A tryptophan on a strand, close to an arginine at the start of a helix, marks the binding site on the target, bacterial 2-amino-4-hydroxy-6-hydroxymethyldihydropteridine pyrophosphokinase. The binder is a 76-residue minibinder.

Target sequence: MSGEHVFVSIGTNLGDRAGHLAFALRRLGALPGTRLEALSPVYETDPVGPPPQGPYLNAVASLRTRLAPRALLAALLGIERDAGRDRGVRNAARTLDLDVLLYGDLVLDEPGLVVPHPRLAERAFVLEPLAALAPARVHPLLGETIAALAERVRDPAAVRPWLGDDAAWRASLALGSTG

Starting binder sequence: NEEEEEEKEINESVFNSIILIFIGKAKEAKSKEEAKKIAENYLKILRKDFKEAGLEKSFERMEKIIREILEEALKQ

Backbone model:
């Protein structure tokens, strides 16, 4: 029994954004029957819609999972709840948004479970990181590649690299290996 | 006999990503004291999470790396 290739968006905009992102990655990588395969670059993004929100950190995780779609959704909701309880950010902070973007080639439309994510094609802040991971993947409902969808909504003023430079990343790891 | 030891070792890509996120956060610090506070808060939250997951060895390795990164930055 092989796992399904799934893409999950990670968003956080209040309190300790970096800490919430790190927490999410650890928890996603530990889900039963699940392996984190890749993380996109991380972007700082302007919120869509009315304030009073500050900027988000957004990224996409590529997973291989044996969890069924509803079990995965329940697990993601659990991670979101734990982030709100255990992160030390209690003062009106919202901590973590996790959404299923794609689940293999499935098209599902059930209460509380719509896959592909219904707003995926409209959202530069998820399409940009998703296209960095899977540009050639075809949206199973729209029939277009993720790269094509991302180009259509591209908004560099509102979706900005936060951790995107490989050179900085490599330099940081070299410093961390001293000993 | 499937053992948690295989699940107790964090994926290396995840491990490195968590360290890189710390670096991104620490670069936002406006003082050496703020960078120290960022590191301590980050490690405090991660320690609790890793301990609950049975990943204490991975956390100890990560803590050492993060503290070494901080020490190098503070010597500037």

Every structure and every effect on binding described here comes from computational prediction, not from measurement.

The tryptophan and arginine are target W162 and R17, and both meet E28 on the binder's first helix. That helix also lays nonpolar side chains across target A18, L21, A22, L25 and L36, while the second helix runs from target A18 to R26. Each variant is compared with the baseline, the best design at that point.

## Variant 1: L46A

L46A shortens a leucine on the binder's second helix that only grazes target A22. Once the edit is made, the binder is predicted to bind more loosely, and the starting design remains the baseline. No reliable pose emerges. So light a contact hardly explains the loss, although the leucine may support the binder's own helix packing.

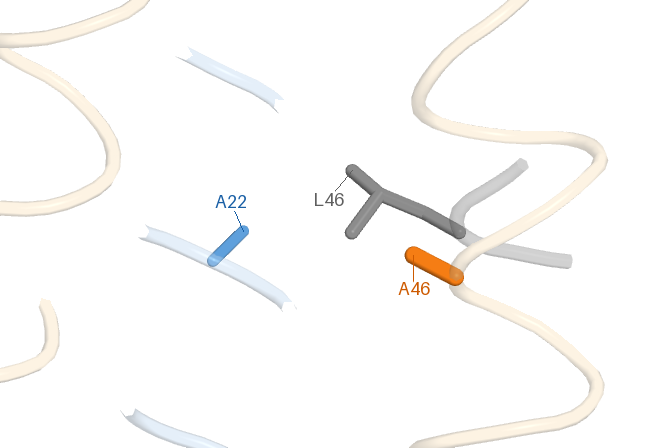
Binder L46A beside target A22, with the old side chain in gray, the new one in orange and the target in blue. Throughout, dashed lines are the polar contacts of just the one model drawn; the discussion ignores those that don't recur across predictions.

## Variant 2: N16E and L20Y

N16E and L20Y alter the first helix, where binder N16 brushes target L173 and binder L20 rests on target L163 and W169. The pair appears to improve predicted binding greatly, and both edits enter the baseline.

Binder Y20 keeps the leucine's partners, adds target L39 and R170, and hydrogen bonds to the backbone of target L163 and G164. Binder E16 lightly touches target R170 and L175, and binder I21 gains target L39. The larger ring or the acid near an arginine could help, but this variant cannot separate them.

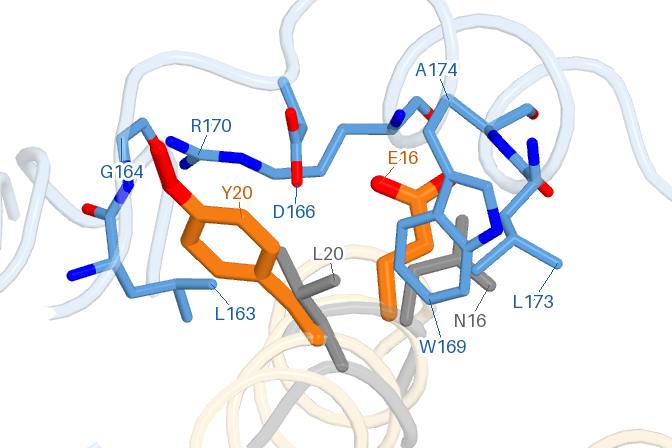
Binder N16E and L20Y among target L163, G164, W169, R170 and L173.

## Variant 3: S13D

S13D replaces a binder serine that lies against target L36 and E37 and hydrogen bonds to their backbone. Our calculations indicate that it strongly disfavors complex formation, so the baseline stands. The binder cannot be placed with confidence. Aspartate probably suits this spot poorly because it lacks the hydroxyl donor and brings negative charge toward target E37.

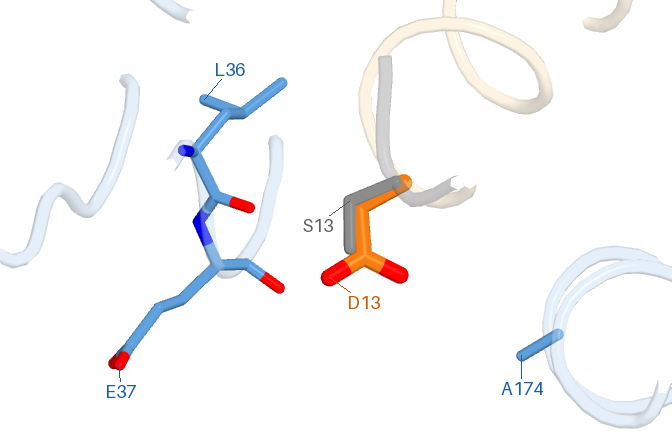
Binder S13D laid onto the baseline pose, near target L36, E37 and A174.

## Variant 4: V14Q and I21M

Binder V14 contacts target L25, R26 and L36, and binder I21 contacts target A18, L21 and L39. Swap in V14Q and I21M, and the design ends up a much weaker binder in the prediction; neither edit is kept. There is no dependable pose. A polar amide among leucines or a longer chain at binder position 21 could each be responsible.

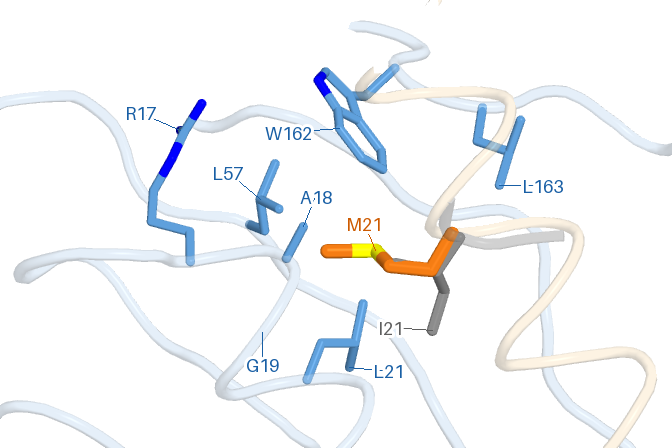
Binder I21M laid onto the baseline pose, near target A18, L21, W162 and L163.

## Variant 5: K25I

K25I puts a branched side chain in place of a binder lysine lying against target A18 and W162. With this edit, the binder is expected to bind far more loosely, and the baseline is unchanged. Binder I25 retains only target A18. Binder Y20 loses its hydrogen bond to target L163, and binder I21 trades target L39 for A22, suggesting that bulk near the backbone disturbs how the helix sits.

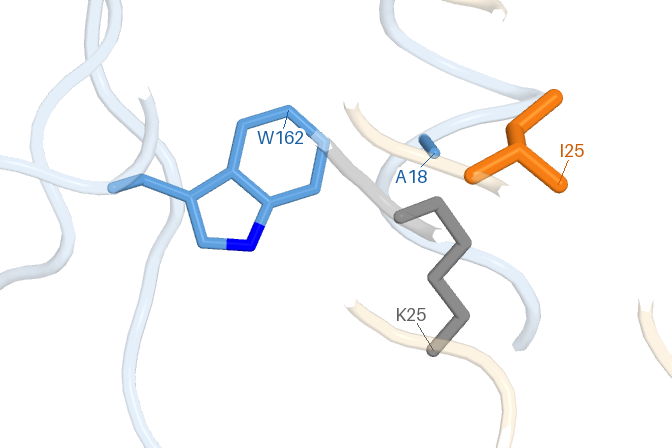
Binder K25I beside target A18 and W162.

## Variant 6: F50K

F50K removes a ring on the binder's second helix that rests against target R26. It appears to impair modelled binding severely and is discarded. No trustworthy pose results. An aromatic face pairs well with arginine, whereas lysine would probably be repelled by it.

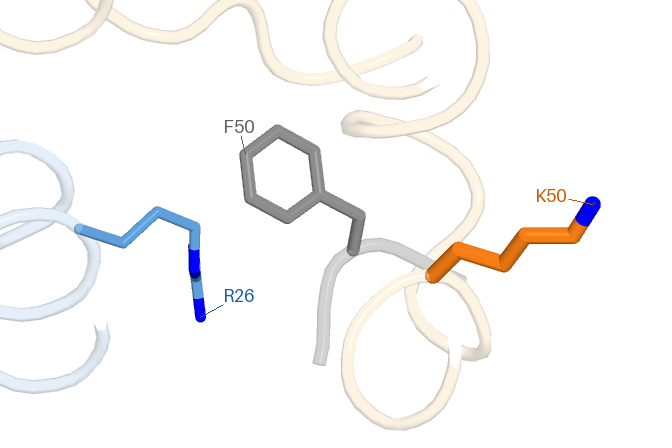
Binder F50K laid onto the baseline pose, beside target R26.

## Variant 7: I21K

I21K introduces a charge where the binder's isoleucine sits among target A18, L21 and L39. The calculations indicate that complex formation is strongly disfavored, and isoleucine stays. The complex has no well-defined pose. The likely cost is burying a charged amine in a nonpolar patch.

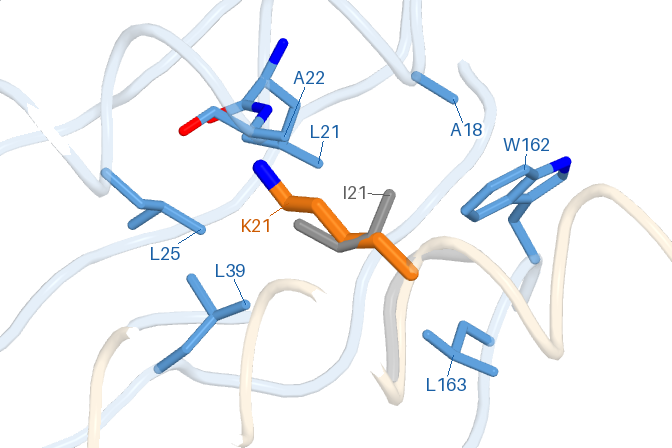
Binder I21K laid onto the baseline pose, among target A18, L21, A22, L25 and L39.

## Variant 8: K25A

K25A trims the binder lysine that contacts target A18 and W162 down to a methyl group. Swap it in and the design ends up a much stronger predicted binder, becoming the new baseline.

Binder A25 only skims those two residues, but on the second helix I45 gains target G19 and H20, and L46 settles against target A22. Binder S13 and Y20 lose hydrogen bonds to target E37 and L163, respectively, and binder S17 leaves target L39. A small residue here plausibly lets the second helix sit closer, outweighing those losses.

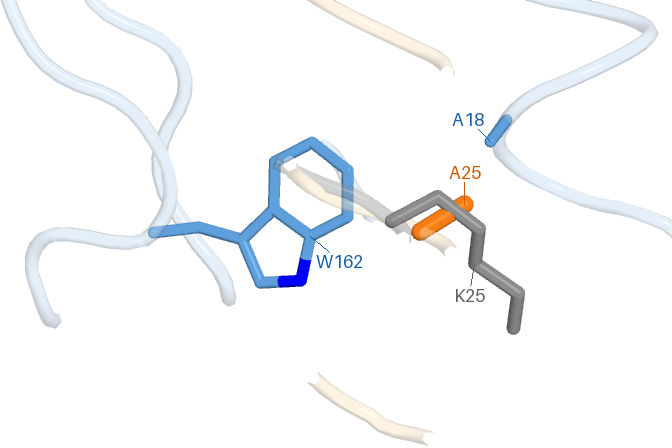
Binder K25A beside target A18 and W162.

## Variant 9: E28M and I45R

E28M and I45R alter both helices. Binder E28 forms a salt bridge with target R17 and both touches and hydrogen bonds to target W162, though it lies near the like-charged target E44. Binder I45 covers target D16, G19 and H20. Together the edits appear to impair computed binding greatly, and the baseline holds. No pose is convincing. Losing the glutamate's polar links and crowding the target helix with arginine are both possible causes.

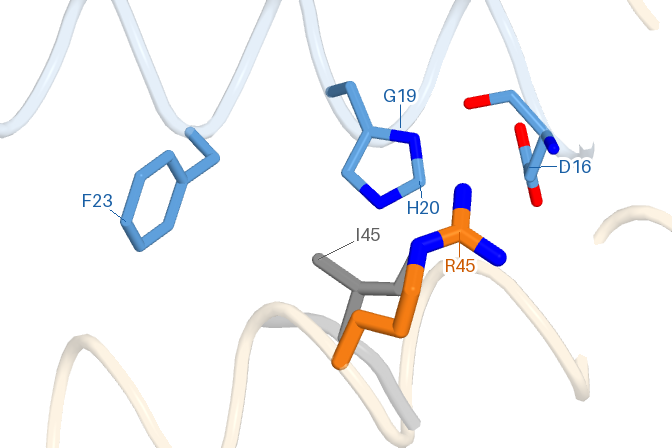
Binder I45R laid onto the baseline pose, near target D16, G19, H20 and F23.

## Variant 10: I21W and A53M

I21W enlarges a binder residue seated on target A18 and L21, and A53M lengthens one that just reaches target R26. Our calculations indicate that the pair heavily disfavors the complex, so neither is retained. The binder's placement is uncertain. Tryptophan may be too large for the isoleucine's space, but the methionine could also contribute.

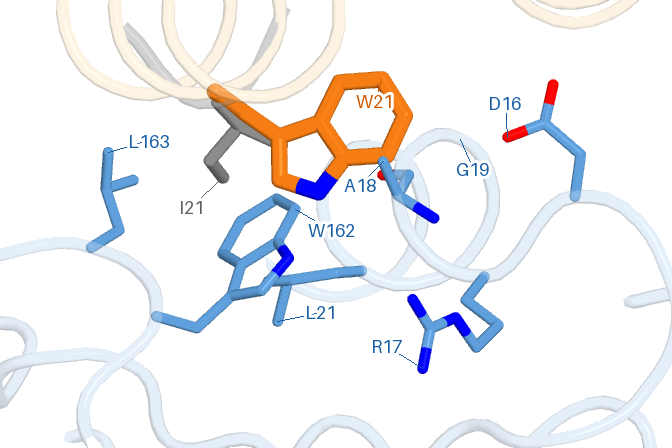
Binder I21W laid onto the baseline pose, near target R17, A18, L21 and W162.

## Variant 11: S17M

Binder S17 lies against target W169. Swap in S17M and the design is predicted to be a stronger binder, so the edit joins the baseline. Binder M17 reaches target L36, A38 and L39, and binder K48 gains a contact with target D86. The flexible, nonpolar methionine probably covers a hydrophobic stretch of strand that serine is too small to fill.

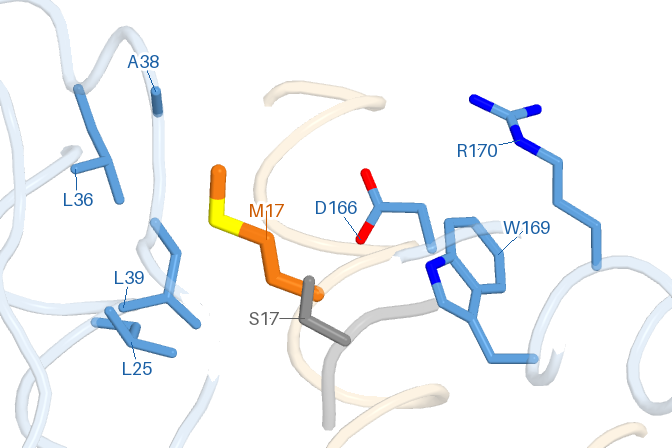
Binder S17M among target L25, L36, A38, L39 and W169.

## Variant 12: I23K

I23K places a lysine where the binder's isoleucine touches target S172. The variant ends up with predicted binding much like the baseline's and is not carried forward. Binder K23 hydrogen bonds to target S172, and binder M17 picks up target W169. The position may be exposed enough to accept either chemistry, with water competing for the new hydrogen bond.

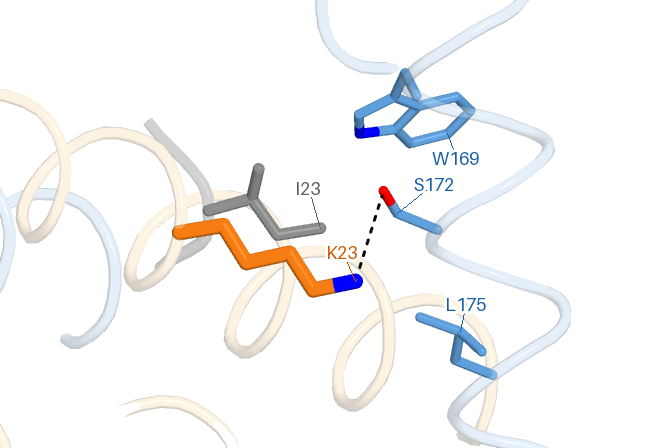
Binder I23K near target W169, S172 and L175.

## Variant 13: I19V

I19V shortens a binder isoleucine that leans on target L173. Once valine is in place, the binder is expected to bind about as before, and the baseline keeps isoleucine. Binder V19 makes only glancing contact with target L173, which suggests that close packing here adds little.

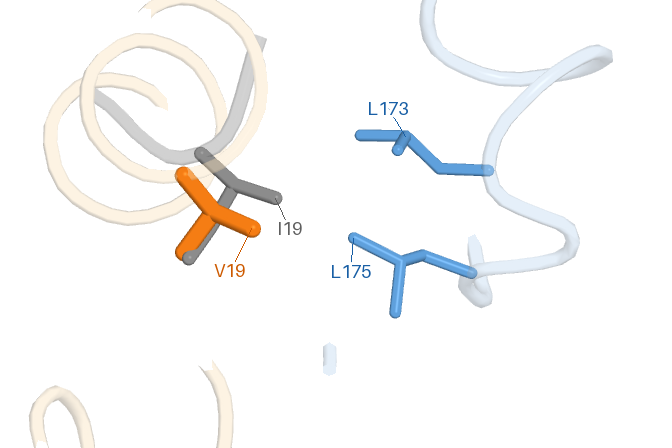
Binder I19V near target L173 and L175.

## Variant 14: Y20L

Y20L restores the original leucine where the binder's tyrosine now contacts target L163, D166 and W169 and hydrogen bonds to the backbone of target G164. The edit appears to have almost no effect on predicted binding, and tyrosine stays.

Binder L20 rests on target W169 and L173, while binder E16 loses target W169 and binder K48 loses target D86. Tyrosine therefore seems dispensable here. This points toward N16E as a source of the gain in variant 2, although the baseline has changed since then.

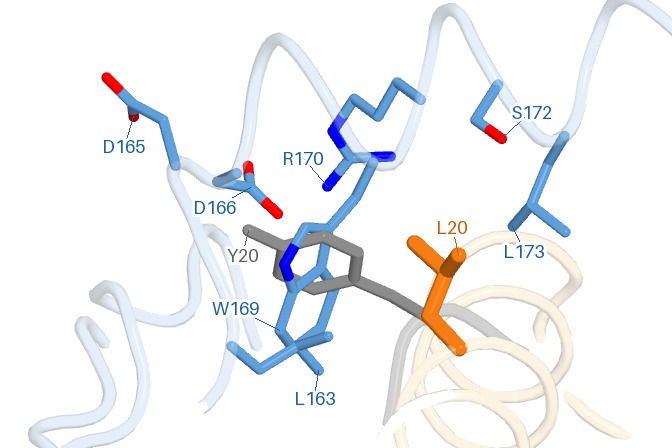
Binder Y20L among target L163, D166, W169 and L173.

## Variant 15: E16P

E16P puts proline into the first helix, where binder E16 lies against target W169. The calculations indicate that it strongly disfavors complex formation, and it is dropped. The pose shifts: binder P16 meets target L173, binder M17 reaches target L175, and binder Y20 moves from target W169 to V42. Binder I18 and N41 lose contacts with target R26 and D16, respectively. Proline lacks a backbone amide hydrogen and probably distorts the helix.

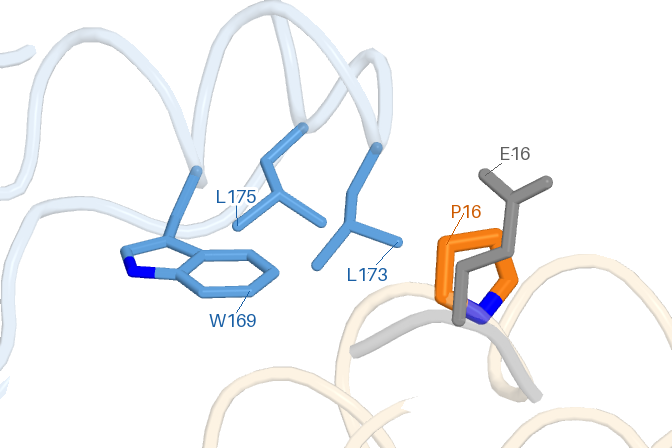
Binder E16P near target W169, L173 and L175.

## Variant 16: Y20F

Y20F removes the hydroxyl from the binder tyrosine that contacts target L163, D166 and W169 and hydrogen bonds to target G164. With phenylalanine swapped in, modelled binding ends up level with the baseline, which is retained. Binder F20 lies on target W169, S172 and L173, and binder E16 and K48 lose the same contacts as with Y20L. A sizeable hydrophobic group against target W169 seems sufficient.

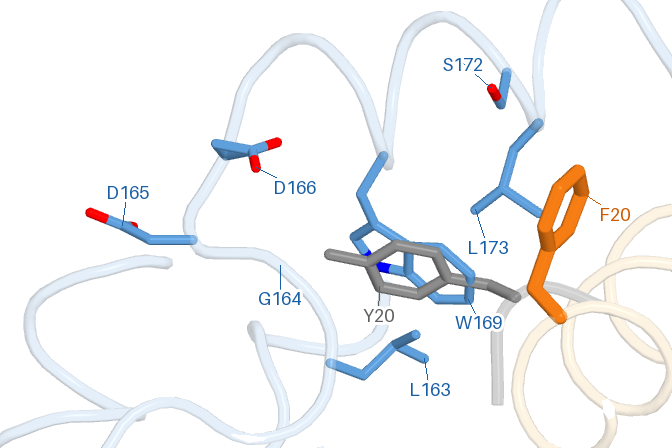
Binder Y20F among target L163, G164, W169, S172 and L173.

## Variant 17: A25M

A25M lengthens the binder alanine that skims target A18 and W162. Once it is introduced, the binder is predicted to bind much more loosely, so alanine remains. Binder M25 presses on target A18, and binder K48 loses target D86. Lysine, isoleucine and methionine all fare worse than alanine, so size is a likelier constraint than charge.

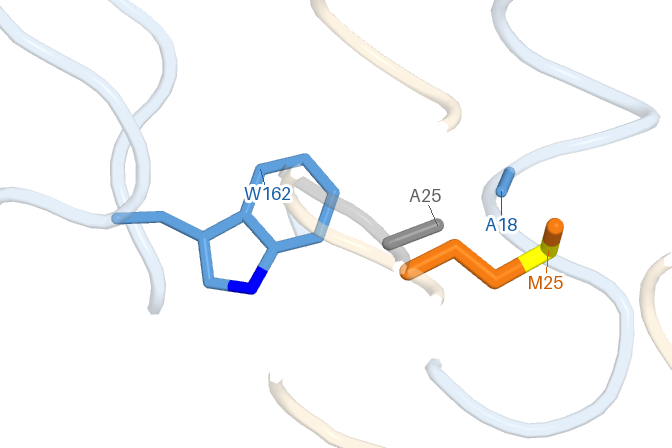
Binder A25M beside target A18 and W162.

## Variant 18: E28M and I45E

E28M replaces the binder glutamate linked to target R17 and W162, and I45E replaces the isoleucine resting on target D16 and G19. The pair appears to impair predicted binding severely, leaving the baseline in place.

In a shifted pose, binder M28 still touches target W162 but has neither the salt bridge nor the hydrogen bond, and binder E45 scarcely reaches target D16. Binder E16, N41 and L46 also lose contacts. Repulsion from target D16 may add to the loss of polar links. Both variants containing E28M do badly, but neither isolates it.

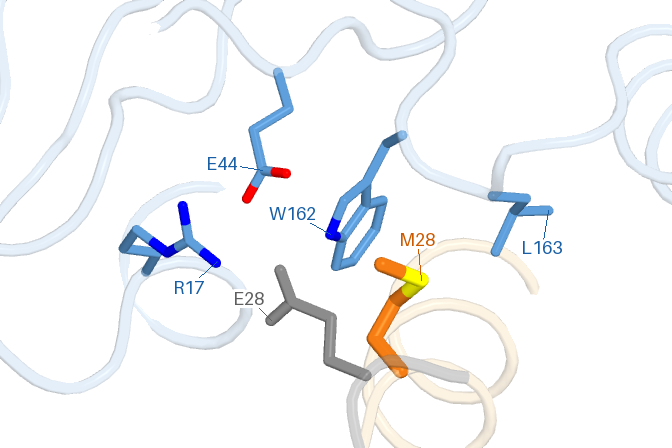
Binder E28M near target R17, E44, W162 and L163.

## The final design and what the target favors

The best design is variant 11, which carries N16E, S17M, L20Y and K25A. It has a confidently modelled interface and is predicted to bind far better than the starting design.

Final binder sequence: NEEEEEEKEINESVFEMIIYIFIGAAKEAKSKEEAKKIAENYLKILRKDFKEAGLEKSFERMEKIIREILEEALKQ

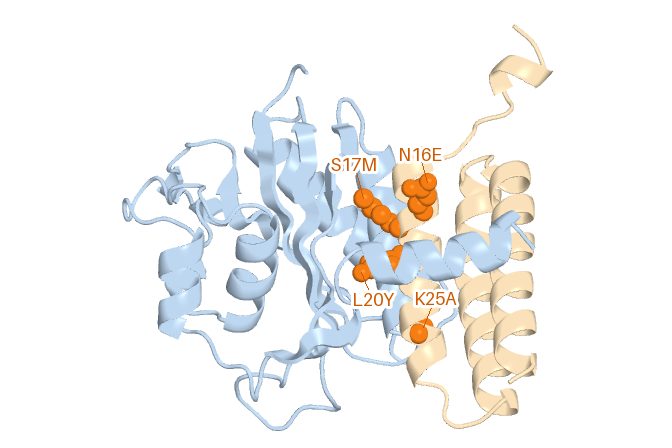
The final complex, with the target in pale blue, the binder in pale orange and side chains that differ from the start as orange spheres.

The predictions favor an unbroken first helix with a closely fitted nonpolar face. Binder V14 and M17 cover the target strand around L36, binder I21 sits on target A18 and L21, and binder position 25 does best as a small alanine opposite target A18 and W162. On the second helix, they favor keeping L46 by target A22 and F50 against target R26.

Polar contacts border this face in the favored design: binder E28 pairs with target R17 and W162, binder N41 with target D16, and binder D49 with target R26, although none of these is tested alone. Serine is preferred to aspartate at binder position 13, and glutamate suits position 16. There is more freedom toward the target helix bearing W169, where binder position 20 accepts tyrosine, phenylalanine or leucine, position 19 accepts valine, and position 23 accepts lysine.

The predictions disfavor bulk at binder position 25, proline at 16, and lysine at the nonpolar position 21. They also argue against placing like charges together, as with aspartate beside target E37 or lysine facing target R26.